# A helical minibinder for a nuclear transport factor 2 family protein

The starting design is a 69-residue helical minibinder set against a nuclear transport factor 2 family protein from a Chloroflexia bacterium.

Target: MAALNPSDVARAWWRAIDRADFDAAILLMAPETVIDWPLSNERMASPEMWKEVNAHYPGRWSASVRSVVAEDTSVVTRTDVSDGSITVLAISFFTVENGLITNLIEYWPEPYAPPAGRSQWTVPISPIPAD

Starting binder: GLSDDQKSVFAGRLVMEAFESPEFLAAFKKAYPELFDKEEYDEEELKEIFLEALNQMSDEEAKDIMRSL

Backbone model:
């Protein structure tokens, strides 16, 4: 059914976050949905708890979806989230049923320096700024 | 506020409700009679009607409708 494309639901959810309209975001989620952040070992037990976490997070953050991969009810997004000073990456795994998010697992990876000993086989993804 | 992307998704959910609940569709027709000029509608026609209705109402009215589903 074209009216209920799961990738469109995930994009609309991120658009709500980009506008800091967390009430609008949770209206795209089933009331029983849990949201997991595995890298910090945190579960928000409901969309309302997720809203409280985000509404109390310091700063104003925009969101720009970099890519979407979807199959059936599963959607994965990579999203750049920025406060104007730094940009972080969210990798989000949605289950979407009947136009509603029913499960969300979301990773917020941290950049890290490469281990020693392999630089002879790599190049930077982005140009390194000159000093 | 509600983006065009969000209103499109909301419209899709209203279409589902309209097919599952004759009472919901009838109540909506009564509230927006100018948008319904036929007796029956397919999915795409209903989505266009619901999207137009969402554009006519305030964001808070739209959210209230979605909360009631």
């Amino acid at each position: 059914m074209a009216a209920l494309n799961p990738s469109d639901v995930a994009r609309a959810w991120w658009r709500a976050i980009d506008r800091a309209d967390f009430d609008a975001a949770i209206l795209l989620m089933a009331p029983e949905t849990v949201i997991d952040w595995p890298l910090s070992n945190e579960r928000m037990a409901s969309p309302e708890m997720w809203k409280e976490v985000n509404a109390h997070y310091p700063g104003r953050w925009s969101a720009s979806v970099r890519s979407v991969v979807a199959e059936d009810t599963s959607v994965v997004t990579r999203t750049d989230v920025s406060d104007g000073s730094i940009t972080v990456l969210a990798i989000s795994f949605f289950t979407v049923e009947n136009g509603l998010i029913t499960n969300l697992i979301e990773y917020w990876p941290e950049p890290y320096a490469p281990p020693a000993g392999r630089s002879q086989w790599t190049v930077p993804i982005s140009p390194i700024p000159a000093d | 506020g509600l983006s065009d992307d969000q209103k499109s998704v909301f419209a899709g959910r209203l279409v589902m409700e309209a097919f599952e609940s004759p009472e919901f569709l009838a109540a909506f027709k009564k509230a927006y009679p100018e948008l319904f000029d036929k007796e029956e509608y397919d999915e795409e026609e209903l989505k266009e009607i619901f999207l137009e209705a969402l554009n006519q109402m305030s964001d808070e009215e739209a959210k209230d409708i979605m909360r009631s589903l």

Every structure and outcome here is computed, and none comes from measurement.

The binder's helix 1 lies along the target's helices, with its Val9 and Phe10 against target Leu28, while its Arg13 and Met16 reach the loops around target Leu100 and Leu4. Helix 3 meets the target's N-terminus, and helix 4 covers target Leu27. Salt bridges join binder Asp5 to target Arg15 and binder Lys63 to target Asp21. All substitutions below are in the binder.

## The edges of the interface

The first mutant combines Gly1 to Ser with Lys47 to His. Gly1 makes a backbone hydrogen bond to target Asp21, and Lys47 grazes target Ala2 and Ala3. The modelled interface improves, and both substitutions are carried forward. Ser1 hydrogen-bonds to target Arg19, while His47 has no persistent contact. The new bond may help, but neither change is tested alone.

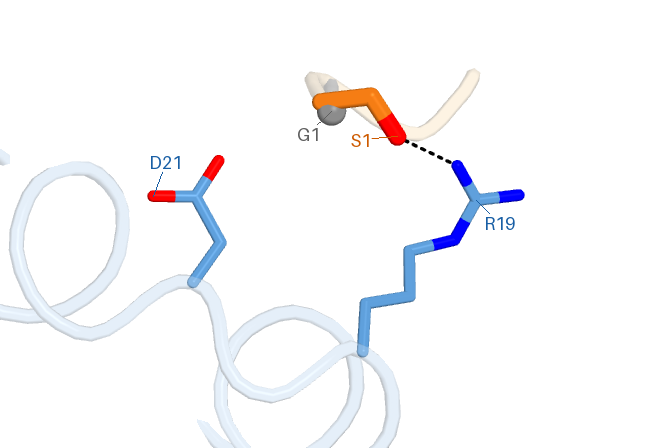
Gly1 to Ser near target Arg19 and Asp21, with the old side chain gray, the new one orange and target residues blue, as in all close-ups. Dashes in these pictures mark polar contacts in a single prediction; the discussion ignores those that don't recur across predictions.

## Helix 1 and its flanking contacts

Phe10 to Tyr comes with Arg13 to Tyr. Phe10 rests on target Leu27 and Leu28, and Arg13 on target Leu100. Predicted affinity is much lower than for the best design so far, and the binder cannot be placed reliably. A hydroxyl at position 10 may be costly to bury among leucines, though Tyr13 could equally be responsible.

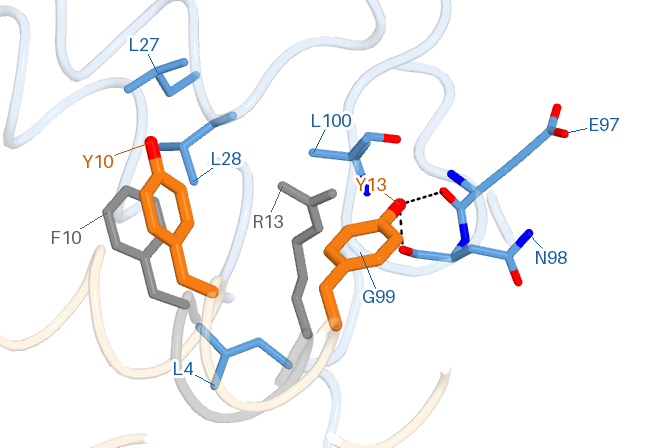
Phe10 to Tyr and Arg13 to Tyr, with target Leu27, Leu28 and Leu100.

Phe10 to Val alters the same leucine contact, alongside Glu43 to Met, where the glutamate touches target Met1. The modelled interface deteriorates sharply, leaving no dependable pose. Valine is hydrophobic but probably too short to replace the ring, and the loss of Glu43 may add to the cost.

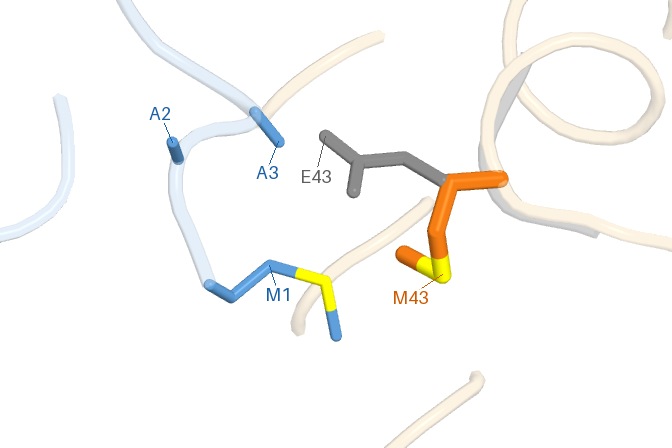
Glu43 to Met, overlaid on the earlier pose, beside target Met1, Ala2 and Ala3.

Next are Ser1 to Arg and Lys63 to Glu. Ser1 bonds to target Arg19, while Lys63 pairs with target Asp21 and lies across Ala24 and Leu27. The combination is predicted to be strongly deleterious, and the binder's position becomes uncertain. Each substitution would bring like charges together, so repulsion is a plausible cause.

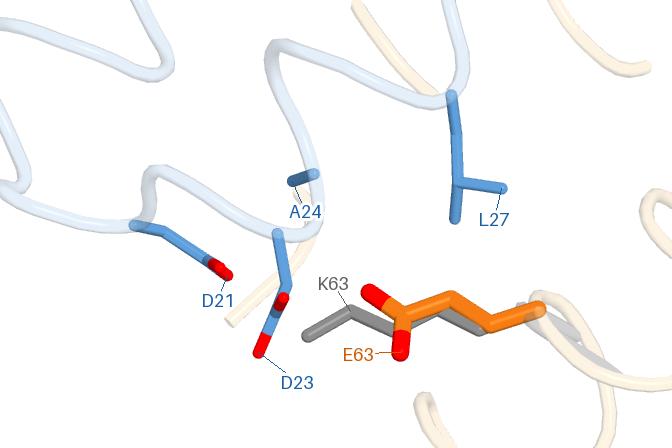
Lys63 to Glu, overlaid on the earlier pose, with target Asp21, Asp23, Ala24 and Leu27.

Gly12 to Ala and Met16 to Ala change the face toward the target's N-terminus. Gly12 only skims target Ala3 and Leu4, whereas Met16 nestles against target Leu4 and Asn98. The modelled interaction gets much weaker, with no clear placement. Shortening methionine presumably removes useful packing, and even a methyl group might crowd position 12.

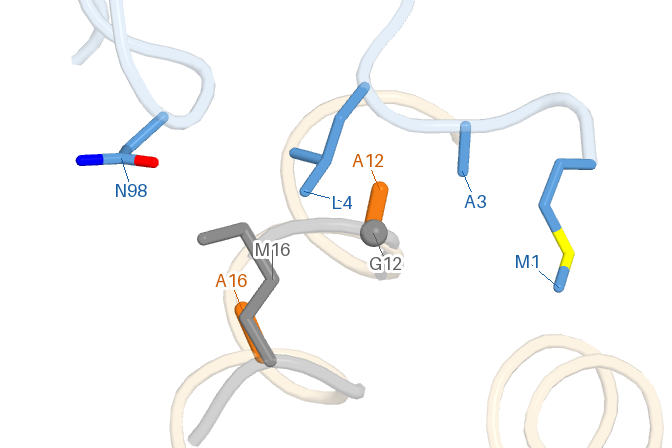
Gly12 to Ala and Met16 to Ala, with target Met1, Ala3, Leu4 and Asn98.

Another mutant pairs Arg13 to Phe, at the contact with target Leu100, with Lys63 to Phe, at the salt bridge to target Asp21. Predicted affinity is far lower, and no trustworthy complex emerges. Rings might seem suited to the nearby leucines, but they cannot reproduce the charge or flexibility of the original side chains.

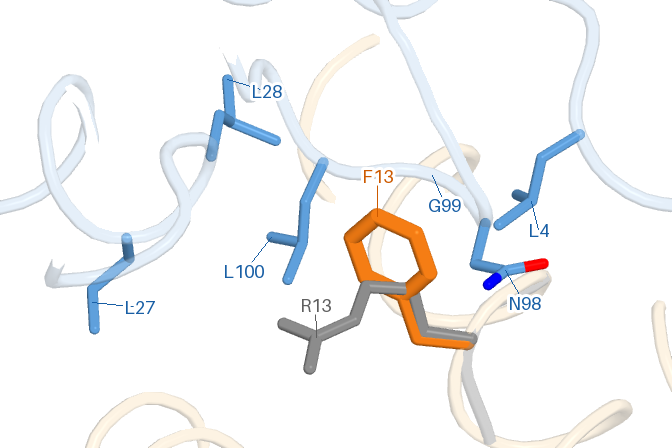
Arg13 to Phe, overlaid on the earlier pose, near target Leu27, Gly99 and Leu100.

Gly12 to Met and Arg13 to Tyr change neighbours, one brushing target Ala3 and Leu4, the other touching Leu100. The modelled interface deteriorates badly and the pose is unresolved. Glycine may allow a close approach that methionine obstructs, although Tyr13 confounds that reading.

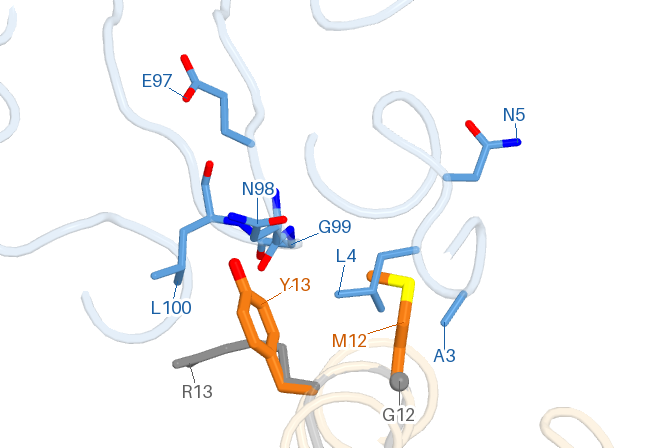
Gly12 to Met and Arg13 to Tyr, overlaid on the earlier pose, with target Ala3, Leu4 and Leu100.

Glu43 to Ser and Arg67 to Tyr act at opposite sides of the site, where Glu43 meets target Met1 and Arg67 meets target Leu27. Together they are predicted to be highly deleterious, and the model finds no convincing arrangement. Serine may fall short of the target's N-terminus, and tyrosine may fit less easily than a flexible arginine.

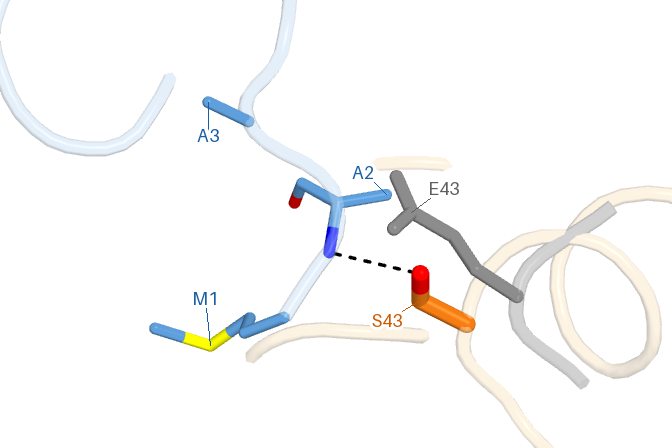
Glu43 to Ser beside target Met1, Ala2 and Ala3.

Gln6 to Met is tested with Lys63 to Leu. Gln6 lies over target Ala12 and Ala16, and Lys63 pairs with target Asp21. The modelled interaction gets far weaker, without a reliable binding mode. Leucine cannot form the salt bridge, a likely cost that leaves the effect of Met6 unknown.

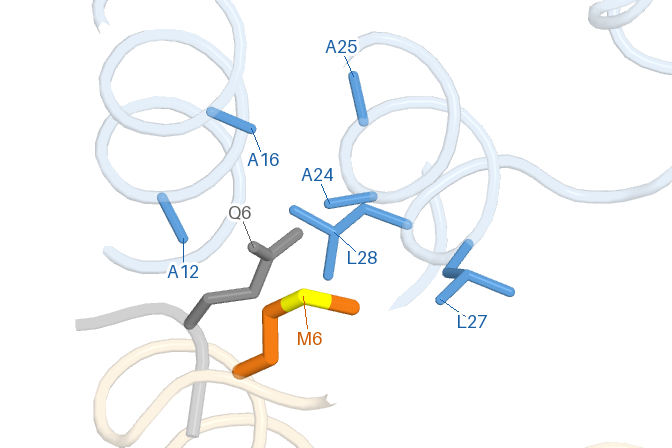
Gln6 to Met among target Ala12, Ala16, Ala24 and Leu28.

Ser3 to Trp accompanies Val9 to Asp. Ser3 leans on target Arg15, and the binder's Val9 fits against target Val9 and Leu28. Predicted affinity is much lower, and the binder has no well-defined position. Burying a carboxylate in this hydrophobic patch, near target Asp8, is probably expensive, and the bulky tryptophan may contribute.

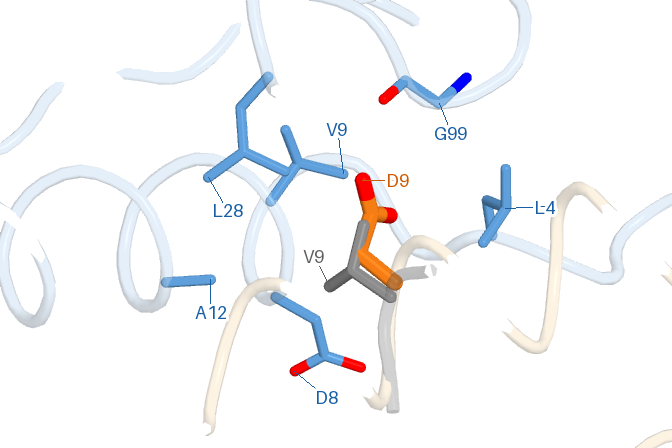
Val9 to Asp, overlaid on the earlier pose, near target Asp8, Val9, Ala12 and Leu28.

## The alanine patch and the polar rim

Gln6 to Val is combined with Glu17 to Lys. Gln6 covers target Ala12 and Ala16, while Glu17 has no lasting target contact. The modelled interface improves greatly, and this mutant, which retains Ser1 and His47, becomes the best design so far.

Val6 sits on target Ala12, and Lys17 still has no steady partner. Elsewhere, binder Asp5 gains packing against target Arg15, and binder Lys63 against target Asp23. A compact nonpolar side chain may let the helices settle together, while Lys17 could act through longer-range electrostatics. Their contributions cannot be separated.

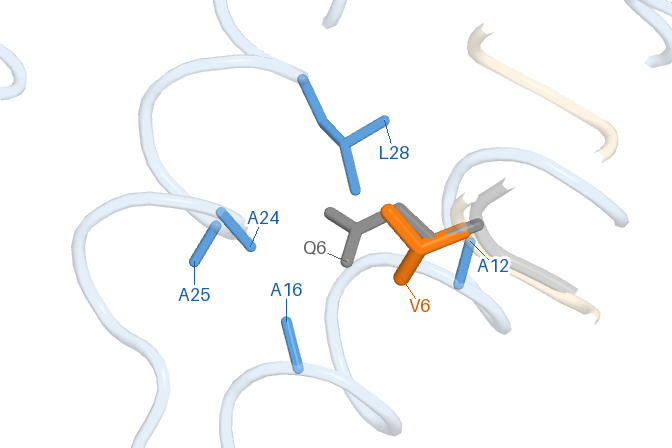
Gln6 to Val with target Ala12, Ala16, Ala24 and Leu28.

From this design, the next mutant makes Ser1 to Met and Lys63 to Ile. Ser1 now only brushes target Arg19 and Asp21, while Lys63 bridges to Asp21 and contacts Asp23, Ala24 and Leu27. The pair is predicted to be strongly deleterious. Ile63 keeps only target Leu27, and the binder's Met1 grazes target Asp21. Binder Ser3 and Asp5 lose packing against target Arg15, despite new contacts elsewhere. The missing salt bridge is the likeliest explanation.

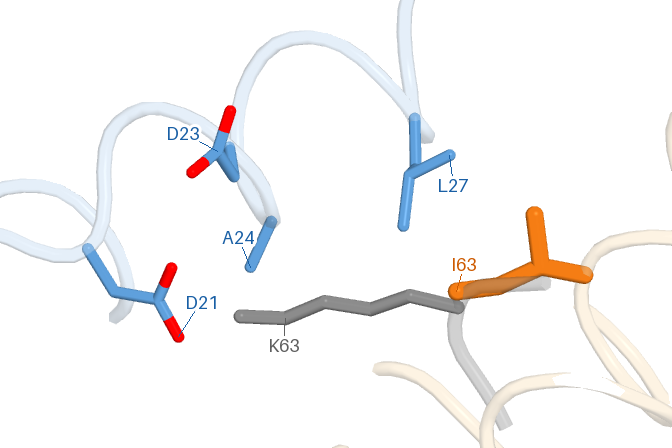
Lys63 to Ile with target Asp21, Asp23, Ala24 and Leu27.

Ser1 to Gln is paired with Arg13 to Trp. Ser1 is marginally engaged, while Arg13 touches target Leu100 and hydrogen-bonds to the backbone of target Leu27. Predicted affinity is lower. Gln1 makes a backbone hydrogen bond to target Arg19, and Trp13 contacts target Leu4, Gly99 and Leu100, bonding to the Gly99 backbone. However, the bond to Leu27 disappears and binder Met16 loses target Asn98, so the ring may gain contacts at its neighbour's expense.

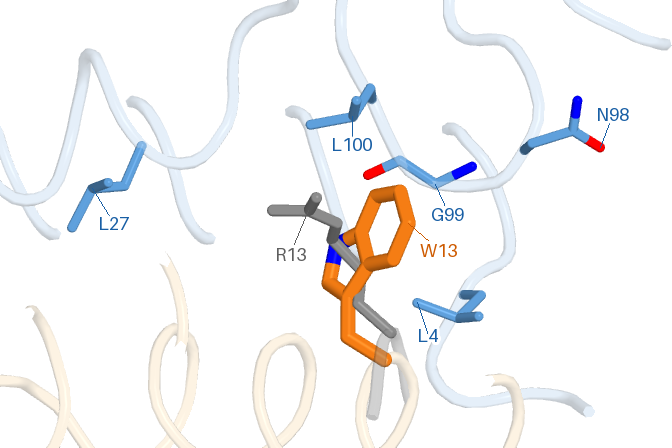
Arg13 to Trp with target Leu4, Leu27, Asn98, Gly99 and Leu100.

Ser3 to Gln comes with Glu43 to Ile. Ser3 lies against target Arg15 and Arg19, and Glu43 touches target Met1 and hydrogen-bonds to the Ala2 backbone. The modelled interaction gets weaker. Gln3 keeps both arginine contacts, but Ile43 disengages. Binder Val6 gains target Arg15, while binder Asp5 loses target Ala12. Isoleucine's side chain cannot hydrogen-bond, which probably loosens the hold on the target's N-terminus.

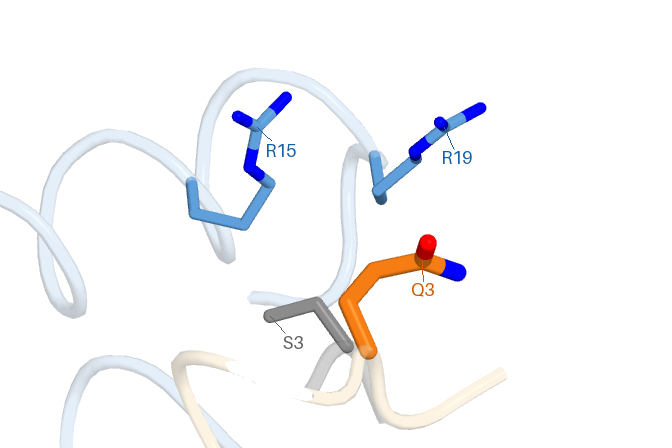
Ser3 to Gln beside target Arg15 and Arg19.

## The N-termini and the leucine patches

Ser1 to Met returns, this time with His47 to Lys. Ser1 skims target Arg19 and Asp21, and His47 now rests on target Ala3. The result is predicted to be neutral, and the best design so far stays. The binder's Met1 makes a backbone hydrogen bond to target Arg19, and Lys47 keeps the Ala3 contact. Both positions appear tolerant, which points to Ile63 as the main liability in the earlier Met1 mutant.

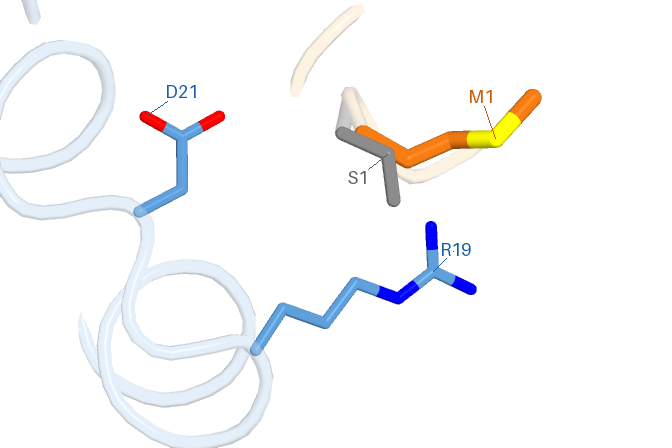
Ser1 to Met near target Arg19 and Asp21.

Val9 to Leu joins Arg13 to Tyr. The binder's Val9 contacts target Val9 and Leu28, and Arg13 contacts target Leu27 and Leu100. The modelled interface deteriorates severely, with no credible pose. Leucine may overfill a snug site, but every mutant carrying Tyr13 fares this poorly, so the blame is uncertain.

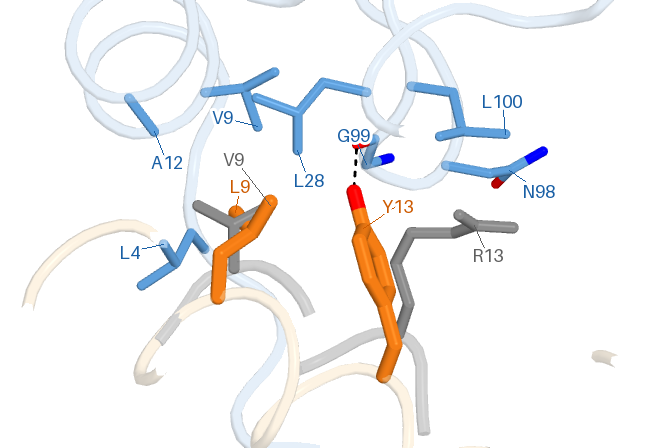
Val9 to Leu and Arg13 to Tyr, with target Val9, Ala12, Leu28 and Leu100.

Arg13 to Gln is tested with Phe19 to Ala. Arg13 bonds to the target's Leu27 backbone and touches Leu100, while Phe19 lies against target Met1. Predicted affinity is essentially unchanged, and neither substitution is kept. Gln13 hydrogen-bonds to the target's Gly99 backbone, and Ala19 has no stable contact. Unless the effects cancel, position 13 does not require a charge and the ring at 19 is dispensable.

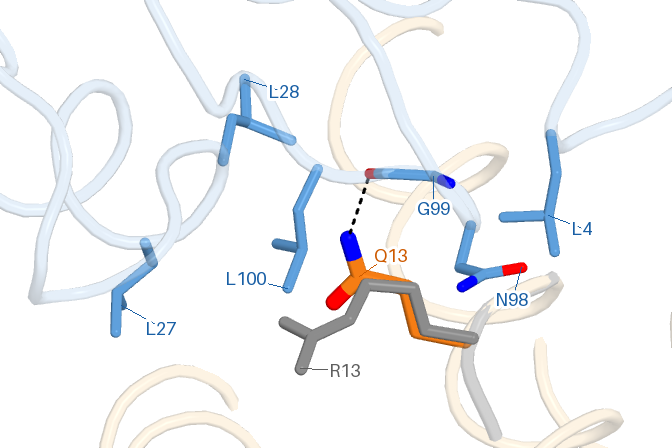
Arg13 to Gln with target Leu27, Asn98, Gly99 and Leu100.

## What the target asks of a binder

The best design overall carries Gly1 to Ser, Gln6 to Val, Glu17 to Lys and Lys47 to His. Its interface is confidently modelled, and its predicted affinity is much higher than at the start.

Final binder: SLSDDVKSVFAGRLVMKAFESPEFLAAFKKAYPELFDKEEYDEEELHEIFLEALNQMSDEEAKDIMRSL

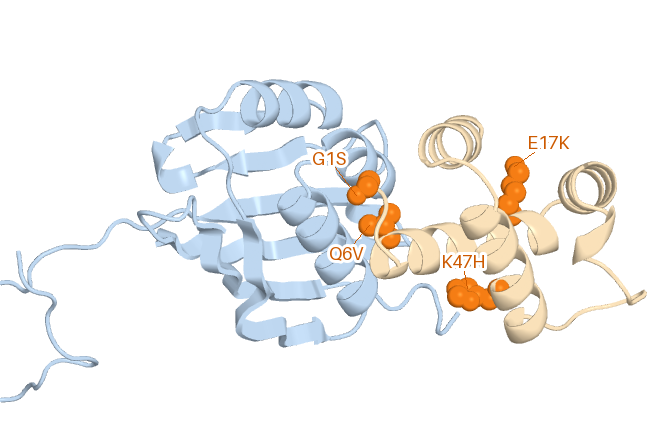
The whole final complex, with the target pale blue, the binder pale orange and side chains that differ from the start as orange spheres.

Because every mutant is double, preferences at single positions are inferences. The predictions favor a closely fitted hydrophobic face on the binder's helix 1: Val6 on target Ala12, Val9 and Phe10 around target Leu28, and Met16 against target Leu4, with glycine at 12. Binder Lys17 accompanies the large gain without a direct contact.

Around that core, they favor binder Lys63 opposite target Asp21, Asp5 opposite target Arg15, Glu43 at the target's N-terminus and Arg67 over target Leu27. Position 13 suits a flexible hydrogen-bond donor such as arginine or glutamine, while positions 1, 19 and 47 seem more forgiving. The models argue against a buried charge at 9, aromatic rings at 13, a smaller or more polar side chain at 10, and hydrophobic or acidic replacements for Lys63.